# Side-chain changes in a nanobody directed at the ribonuclease P protein

A loop glycine, with no side chain to cover its backbone, marked the site on the target, the ribonuclease P protein component from Alcaligenaceae. Beside it lay a strand and a helix bearing both charged and nonpolar residues.

Target sequence: MSGAKFPKSARLLRPNEFTQALRGKRIGRGAFFMLNRYIHYSAPDSSARLGLVIAKRHAPKAASRNAIKRVIRESFRVRRHELAPGDYVVRLHCKIPACSLTELKKITRQELDSLFDSAK

Starting nanobody (VHH): DVQLVESGGGLVQAGGSLRLSCAASGFTFSKYNMYWGRQAPGKGREWVSGIFAKDNFKAYASSVKGRFTISRDNAKNTLYLQMNNLKPEDTALYYCAKHEIGPGGSGSSDGYLYWGQGTQVTVSS

Folding the sequences together gives this model.
Amino acid sequence: MSGAKFPKSARLLRPNEFTQALRGKRIGRGAFFMLNRYIHYSAPDSSARLGLVIAKRHAPKAASRNAIKRVIRESFRVRRHELAPGDYVVRLHCKIPACSLTELKKITRQELDSLFDSAK
Amino acid sequence: DVQLVESGGGLVQAGGSLRLSCAASGFTFSKYNMYWGRQAPGKGREWVSGIFAKDNFKAYASSVKGRFTISRDNAKNTLYLQMNNLKPEDTALYYCAKHEIGPGGSGSSDGYLYWGQGTQVTVSS
Repeated sequence: MSGAKFPKSARLLRPNEFTQALRGKRIGRGAFFMLNRYIHYSAPDSSARLGLVIAKRHAPKAASRNAIKRVIRESFRVRRHELAPGDYVVRLHCKIPACSLTELKKITRQELDSLFDSAK
Repeated sequence: DVQLVESGGGLVQAGGSLRLSCAASGFTFSKYNMYWGRQAPGKGREWVSGIFAKDNFKAYASSVKGRFTISRDNAKNTLYLQMNNLKPEDTALYYCAKHEIGPGGSGSSDGYLYWGQGTQVTVSS
């Protein structure tokens, strides 16, 4: 686990990459987050990449958005080489719970662990 | 079929208490995280509380922390919300929700959050 890396090449950076991944298959939906995947048929040996859509309207505080993003990236990082190749987008689809940051991190991690595990 | 049936709502004076129940059927209750939500008239849905299946970790919205207690009885397939020191701003339709993630079975909404029809709580001042 500690040896798994999350290099910049495993991140979706361009708008067209996000758009394409969002049009991909919905792998699953949790209470707060949704996971979509787009498969690159022209690059079958590529690894999984991740993009995040954490809208300010759903998580107004920057500290909350940053905590969510960090937790999601860590959940993905430790699973990255076990996931099917493709572009994955995690989207916050509703307002986050109005709870402590510690509680928010635990809720986020449990949900994303389940979402990524269901994608294997 | 997944069913979630809330009960225990009613009219109560400010400062009073109510205990909500959510009877669950159609799934292995003990394996799923469960949530309470509420919706006041003219407002969006607000997450209230949750309880994890694995470790019974409990989380609460700041507006209810210290006043509400979530619990579950896996033998009875029932989720509870003990609501103490109720305030007029707690007035809402309360519903429980089953967290479900992953590919579904036949016609199931796996990967979707199921919720019940709700039970009305009205707190008068």

All structures were predicted, and every verdict on binding was computed from them rather than measured. Residues were numbered sequentially along each chain, without an antibody scheme. Each mutant was made from the template, meaning the best nanobody so far.

## I101L

In CDR3, I101 rested against target G30, S114 and L115. By the model's reckoning, I101L was a far weaker binder than the template. No reliable complex emerged. Leucine is similar in size and hydrophobicity, so the branching of isoleucine probably mattered.

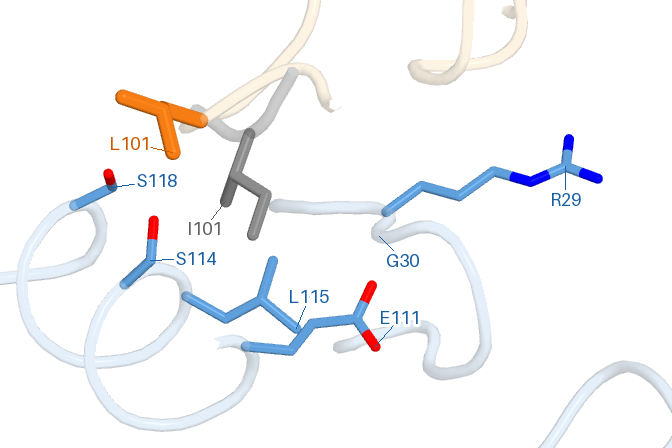
I101L is shown near target G30, S114 and L115, with the old side chain gray, the new one orange and target residues blue. These views use one predicted model apiece and draw its polar contacts as dashes; only those that persist from model to model count as bonds in the text.

## E100R and P103L

CDR3 residues E100 and P103 grazed target R29 and S118, respectively. The pair of changes was evaluated for binding, and the prediction was strongly unfavorable. The mutant could not be placed with confidence. Repulsion between the new arginine and target R29 was one possible cause.

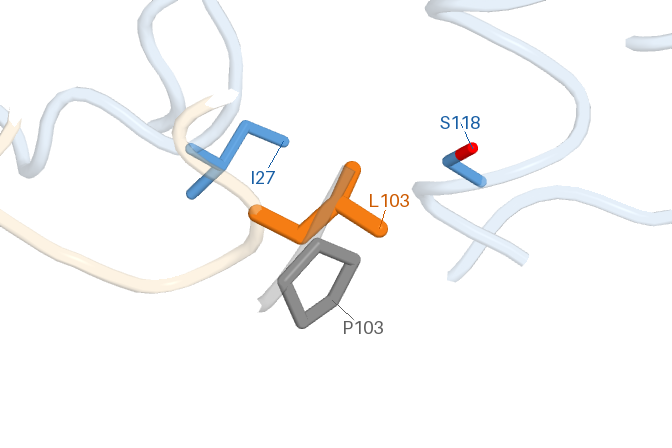
P103L is shown with target I27 and S118.

## Y35A and A59R

Y35 in CDR1 lay against target A31, and A59 in CDR2 against target E103. The computed annotation for these changes was sharply affinity-reducing. The binding geometry became uncertain, perhaps through loss of the ring, crowding by arginine, or both.

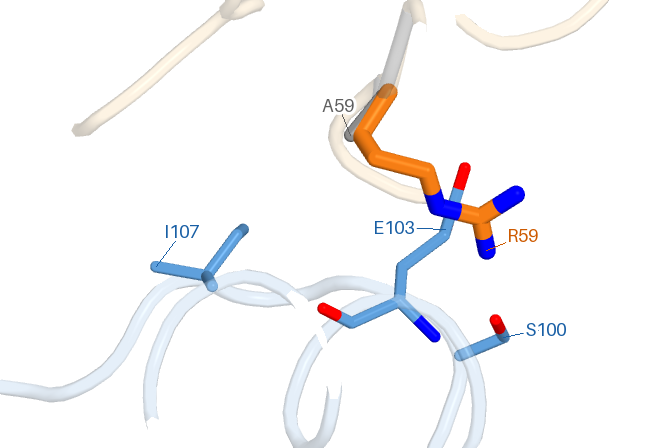
A59R is overlaid on the template's pose beside target S100, E103 and I107.

## H99Y and G111Y

In CDR3, H99 contacted target G30, while G111 brushed target R29. The double tyrosine mutant was predicted to bind much more weakly than the template. It had no dependable pose, possibly because two large rings overfilled the space beside the target loop.

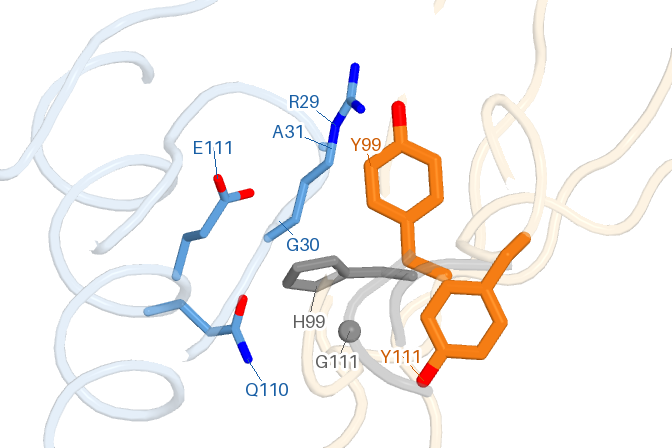
H99Y and G111Y are shown with target R29, G30 and E111.

## Y112D

Y112 in CDR3 leaned on target R29. When the change to aspartate was assessed, the computed call was heavily unfavorable. No trustworthy interface was modelled. Although aspartate can pair with arginine, the broad surface of tyrosine apparently served better.

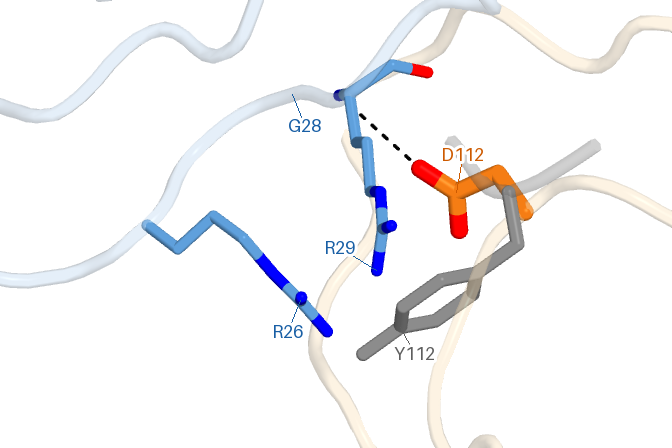
Y112D is shown with target R26, G28 and R29.

## F52H and F57L

Both CDR2 phenylalanines covered the target helix, F52 at K106, I107 and Q110, and F57 at E103 and K106. Their joint replacement was predicted to be strongly affinity-reducing. The new contacts were uncertain, but polar histidine may have been a poor partner for target I107.

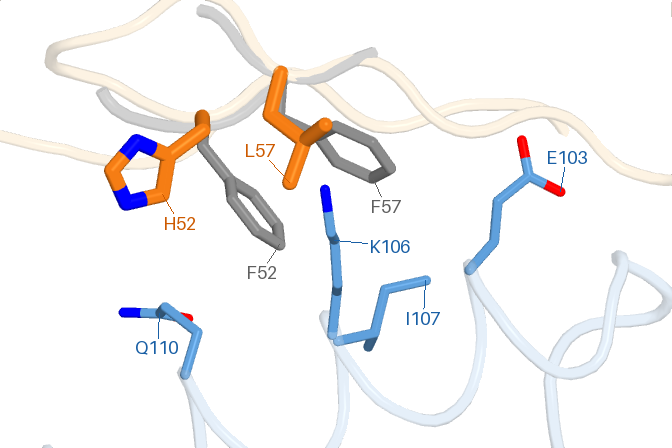
F52H and F57L are overlaid on the template's pose beside target E103, K106, I107 and Q110.

## A59H and P103L

Binder A59 sat against target E103, and binder P103 just reached target S118. The model rated this mutant a far weaker binder. No clear arrangement was found. Since both mutants containing P103L had a second change, the cost could not be assigned to either position.

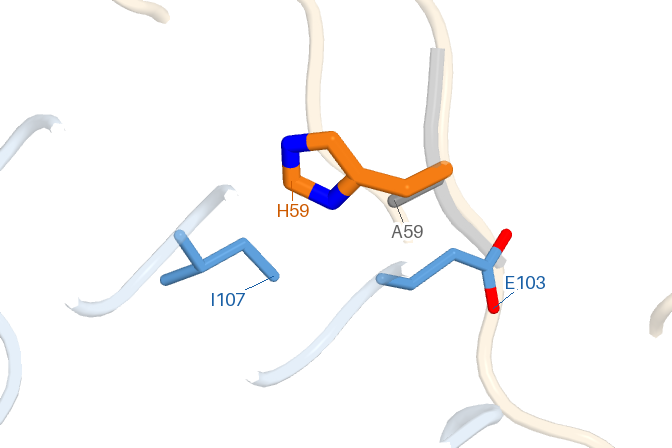
A59H is overlaid on the template's pose beside target E103 and I107.

## Y35Q and F52M

Binder Y35 met target A31, while binder F52 spanned target K106, I107 and Q110. The predicted effect of changing both was very unfavorable. The complex was poorly defined, suggesting that flexible chains could not replace one or both rigid rings.

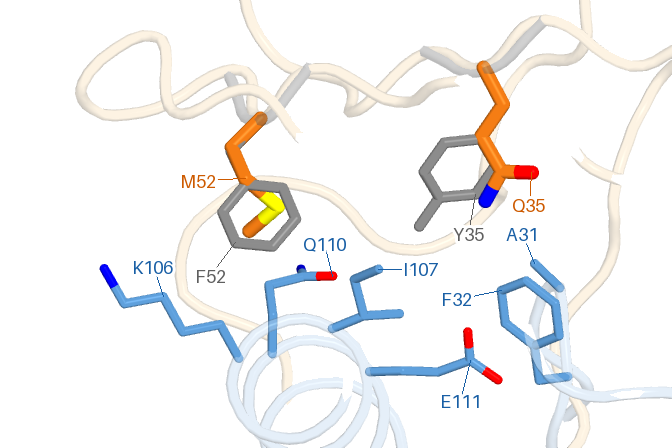
Y35Q and F52M are overlaid on the template's pose near target A31, K106, I107 and Q110.

## F57A and E100G

Binder F57 lay across target E103 and K106, and binder E100 skimmed target R29. The computed annotation was affinity-enhancing, and this mutant became the template.

The pose shifted. A57 only brushed target K106 and Q110, while G100 formed a backbone-to-backbone hydrogen bond with target R29. In CDR2, D55 gained a hydrogen bond to target Q110, and K54 formed a salt bridge with target D113 but also approached the like-charged R79. Binder N33 lost its hydrogen bond to target Q110, and binder I101 its contact with target L115. Glycine may have let CDR3 approach the strand, although neither change could be credited alone.

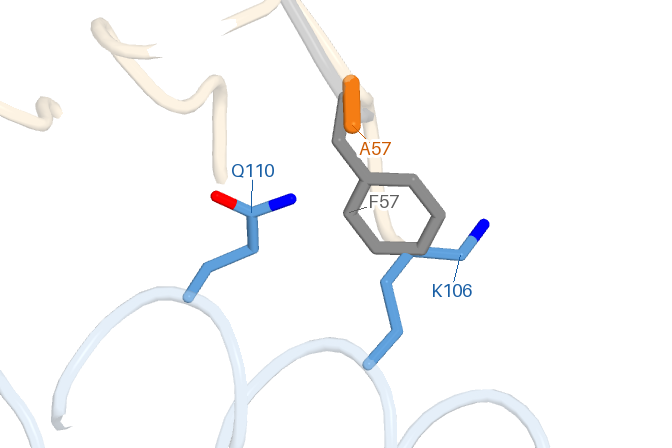
F57A is shown with target K106 and Q110, with the previous binder overlaid on the new pose.

## D55Q and H99Y

Binder D55 hydrogen-bonded to target Q110, and binder H99 now touched target G30 and E111. By the model's estimate, the mutant bound far more weakly than the new template. Its placement was unreliable. Tyrosine may have been too bulky, or the longer glutamine may have disrupted the hydrogen bond.

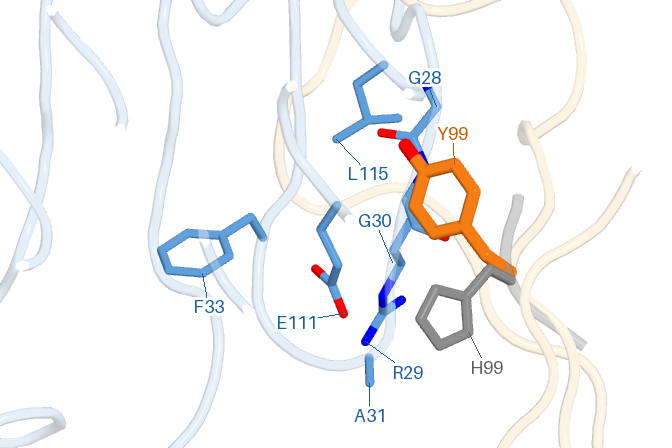
H99Y is overlaid on the template's pose near target G30, E111 and L115.

## H99M

Binder H99, lying against target G30 and E111, was changed alone to methionine. The predicted effect on binding was strongly favorable, and the change joined F57A and E100G in the template. M99 kept both contacts and also reached target S114 and L115. Its slender, flexible, nonpolar chain probably fitted between loop and helix better than a rigid ring.

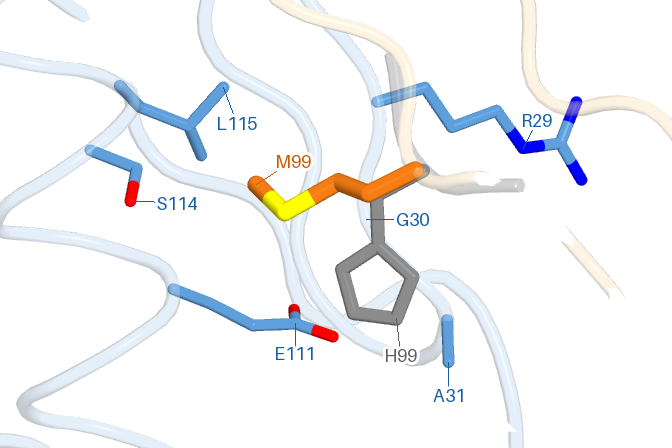
H99M is shown with target G30, E111, S114 and L115.

## Y35V and A59K

In this template, Y35 touched target A31 and hydrogen-bonded to target E111, while A59 rested on target I107. The changes were predicted to be severely affinity-reducing. No credible pose remained. Valine could not supply tyrosine's hydrogen bond, and lysine may have crowded a small nonpolar contact.

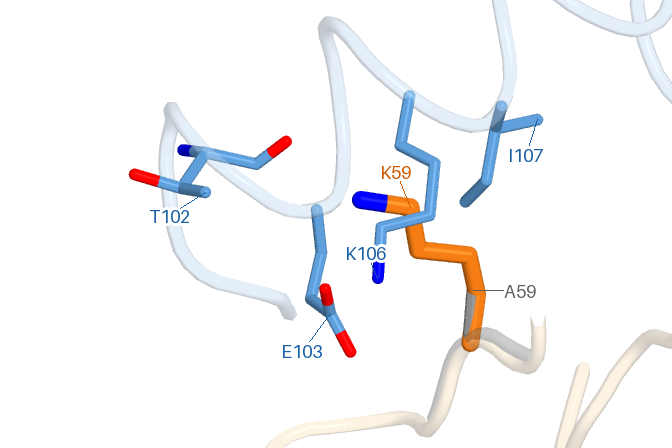
A59K is overlaid on the template's pose beside target E103, K106 and I107.

## M99H and G100E

These changes restored two starting residues. Binder M99 had contacted target G30, E111, S114 and L115, and binder G100 had bonded to the backbone of target R29. The mutant was modelled as a much weaker binder than the template.

H99 touched target G30 and hydrogen-bonded to the R29 backbone, but lacked methionine's helix contacts. E100 merely grazed target R29 and G30, and a backbone bond between binder G102 and target I27 disappeared. CDR3 thus seemed to loosen its hold on both helix and strand.

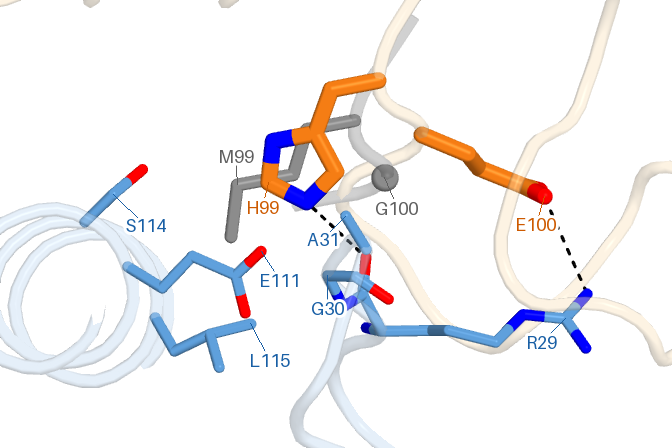
M99H and G100E are shown with target R29, G30, S114 and L115.

## A59H and L113W

Binder A59 contacted target I107, while L113 in CDR3 lightly touched target R29, G30 and A31. On evaluation, the computed call for this pair was strongly unfavorable. The model found no convincing complex, and either larger ring could have obstructed the approach.

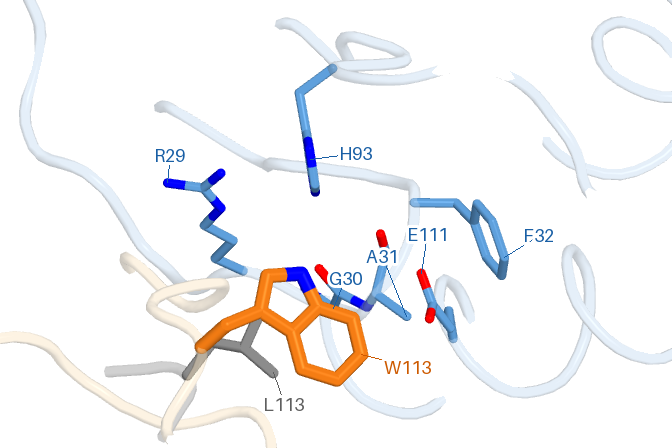
L113W is overlaid on the template's pose near target R29, G30 and A31.

## N33R and D55R

N33 in CDR1 made glancing contact with target Q110, E111 and S114, and binder D55 hydrogen-bonded to Q110. The predicted annotation was steeply affinity-reducing. The interface was left undefined. Despite nearby target acids, the arginines may have been too long to fit.

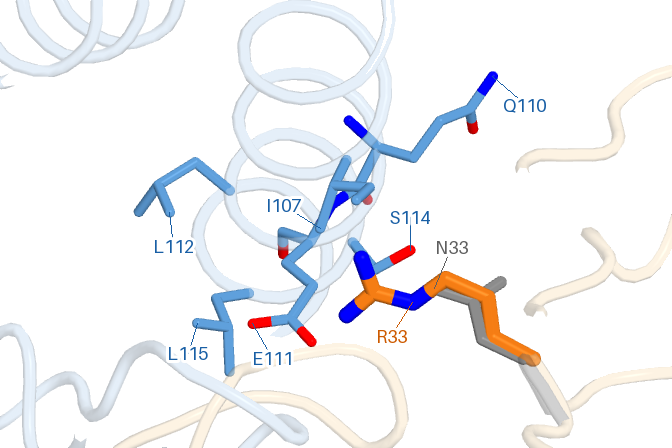
N33R is overlaid on the template's pose near target Q110, E111 and S114.

## M99H and L113E

Binder M99 bridged target G30, E111, S114 and L115, while binder L113 skirted target R29, G30 and A31. By the model's reckoning, this mutant was a weaker binder than the template.

H99 touched target G30 and E111 and hydrogen-bonded to the G30 backbone. E113 formed a salt bridge with target R29, and binder Y112 gained contact with target R26. However, binder Y35 lost its bond to target E111, and binder F52 its contact with target K106. The new interactions apparently did not offset these losses and the missing methionine packing.

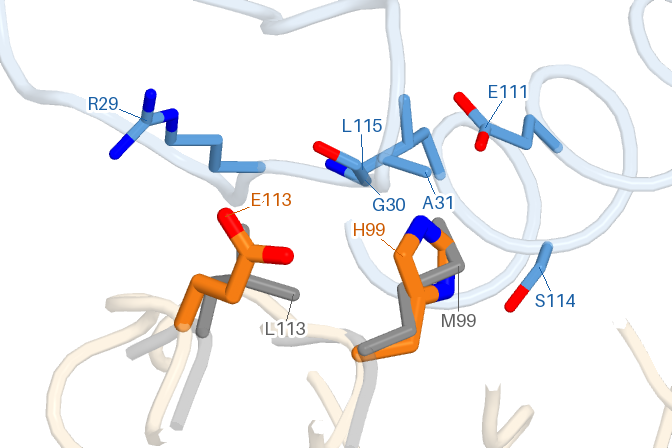
M99H and L113E are shown with target R29, G30, E111 and L115.

## The resulting design and the target's preferences

The best design carried F57A, H99M and E100G. It was predicted to bind far better than the starting nanobody, with a confidently modelled interface.

Final sequence: DVQLVESGGGLVQAGGSLRLSCAASGFTFSKYNMYWGRQAPGKGREWVSGIFAKDNAKAYASSVKGRFTISRDNAKNTLYLQMNNLKPEDTALYYCAKMGIGPGGSGSSDGYLYWGQGTQVTVSS

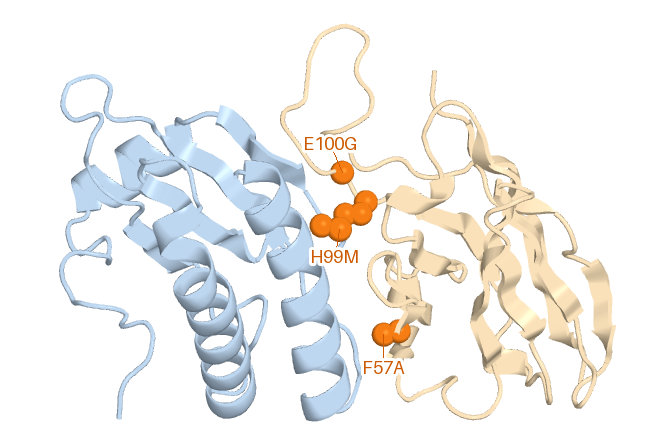
The final complex is shown with the target pale blue, the binder pale orange and the side chains that differ from the start as orange spheres.

The predictions favored a CDR3 that packed against the target helix while bonding to its strand. This meant flexible, nonpolar methionine at binder position 99, isoleucine at 101, and glycines at 100 and 102, whose backbones paired with target R29 and I27. In the starting design, tyrosine was also preferred to aspartate at 112.

Elsewhere, the favored binder kept aromatic Y35 against target A31 and E111, aromatic F52 and small A59 against target I107, and D55 as a hydrogen-bond partner for target Q110. These were changed only in pairs, so their individual importance remained an inference. The ring at 57 was dispensable alongside E100G. Untested framework residues completed the interface: W47 covered target F32, P97 and I107, Y60 and K65 engaged target E103, and S62 bonded to target A98.

The predictions disfavored leucine at binder position 101, rings at 99, and combinations that removed the aromatics at 35 or 52 or enlarged 59. Adding a charge near an opposite one on the target was not enough, and close fit appeared to matter more.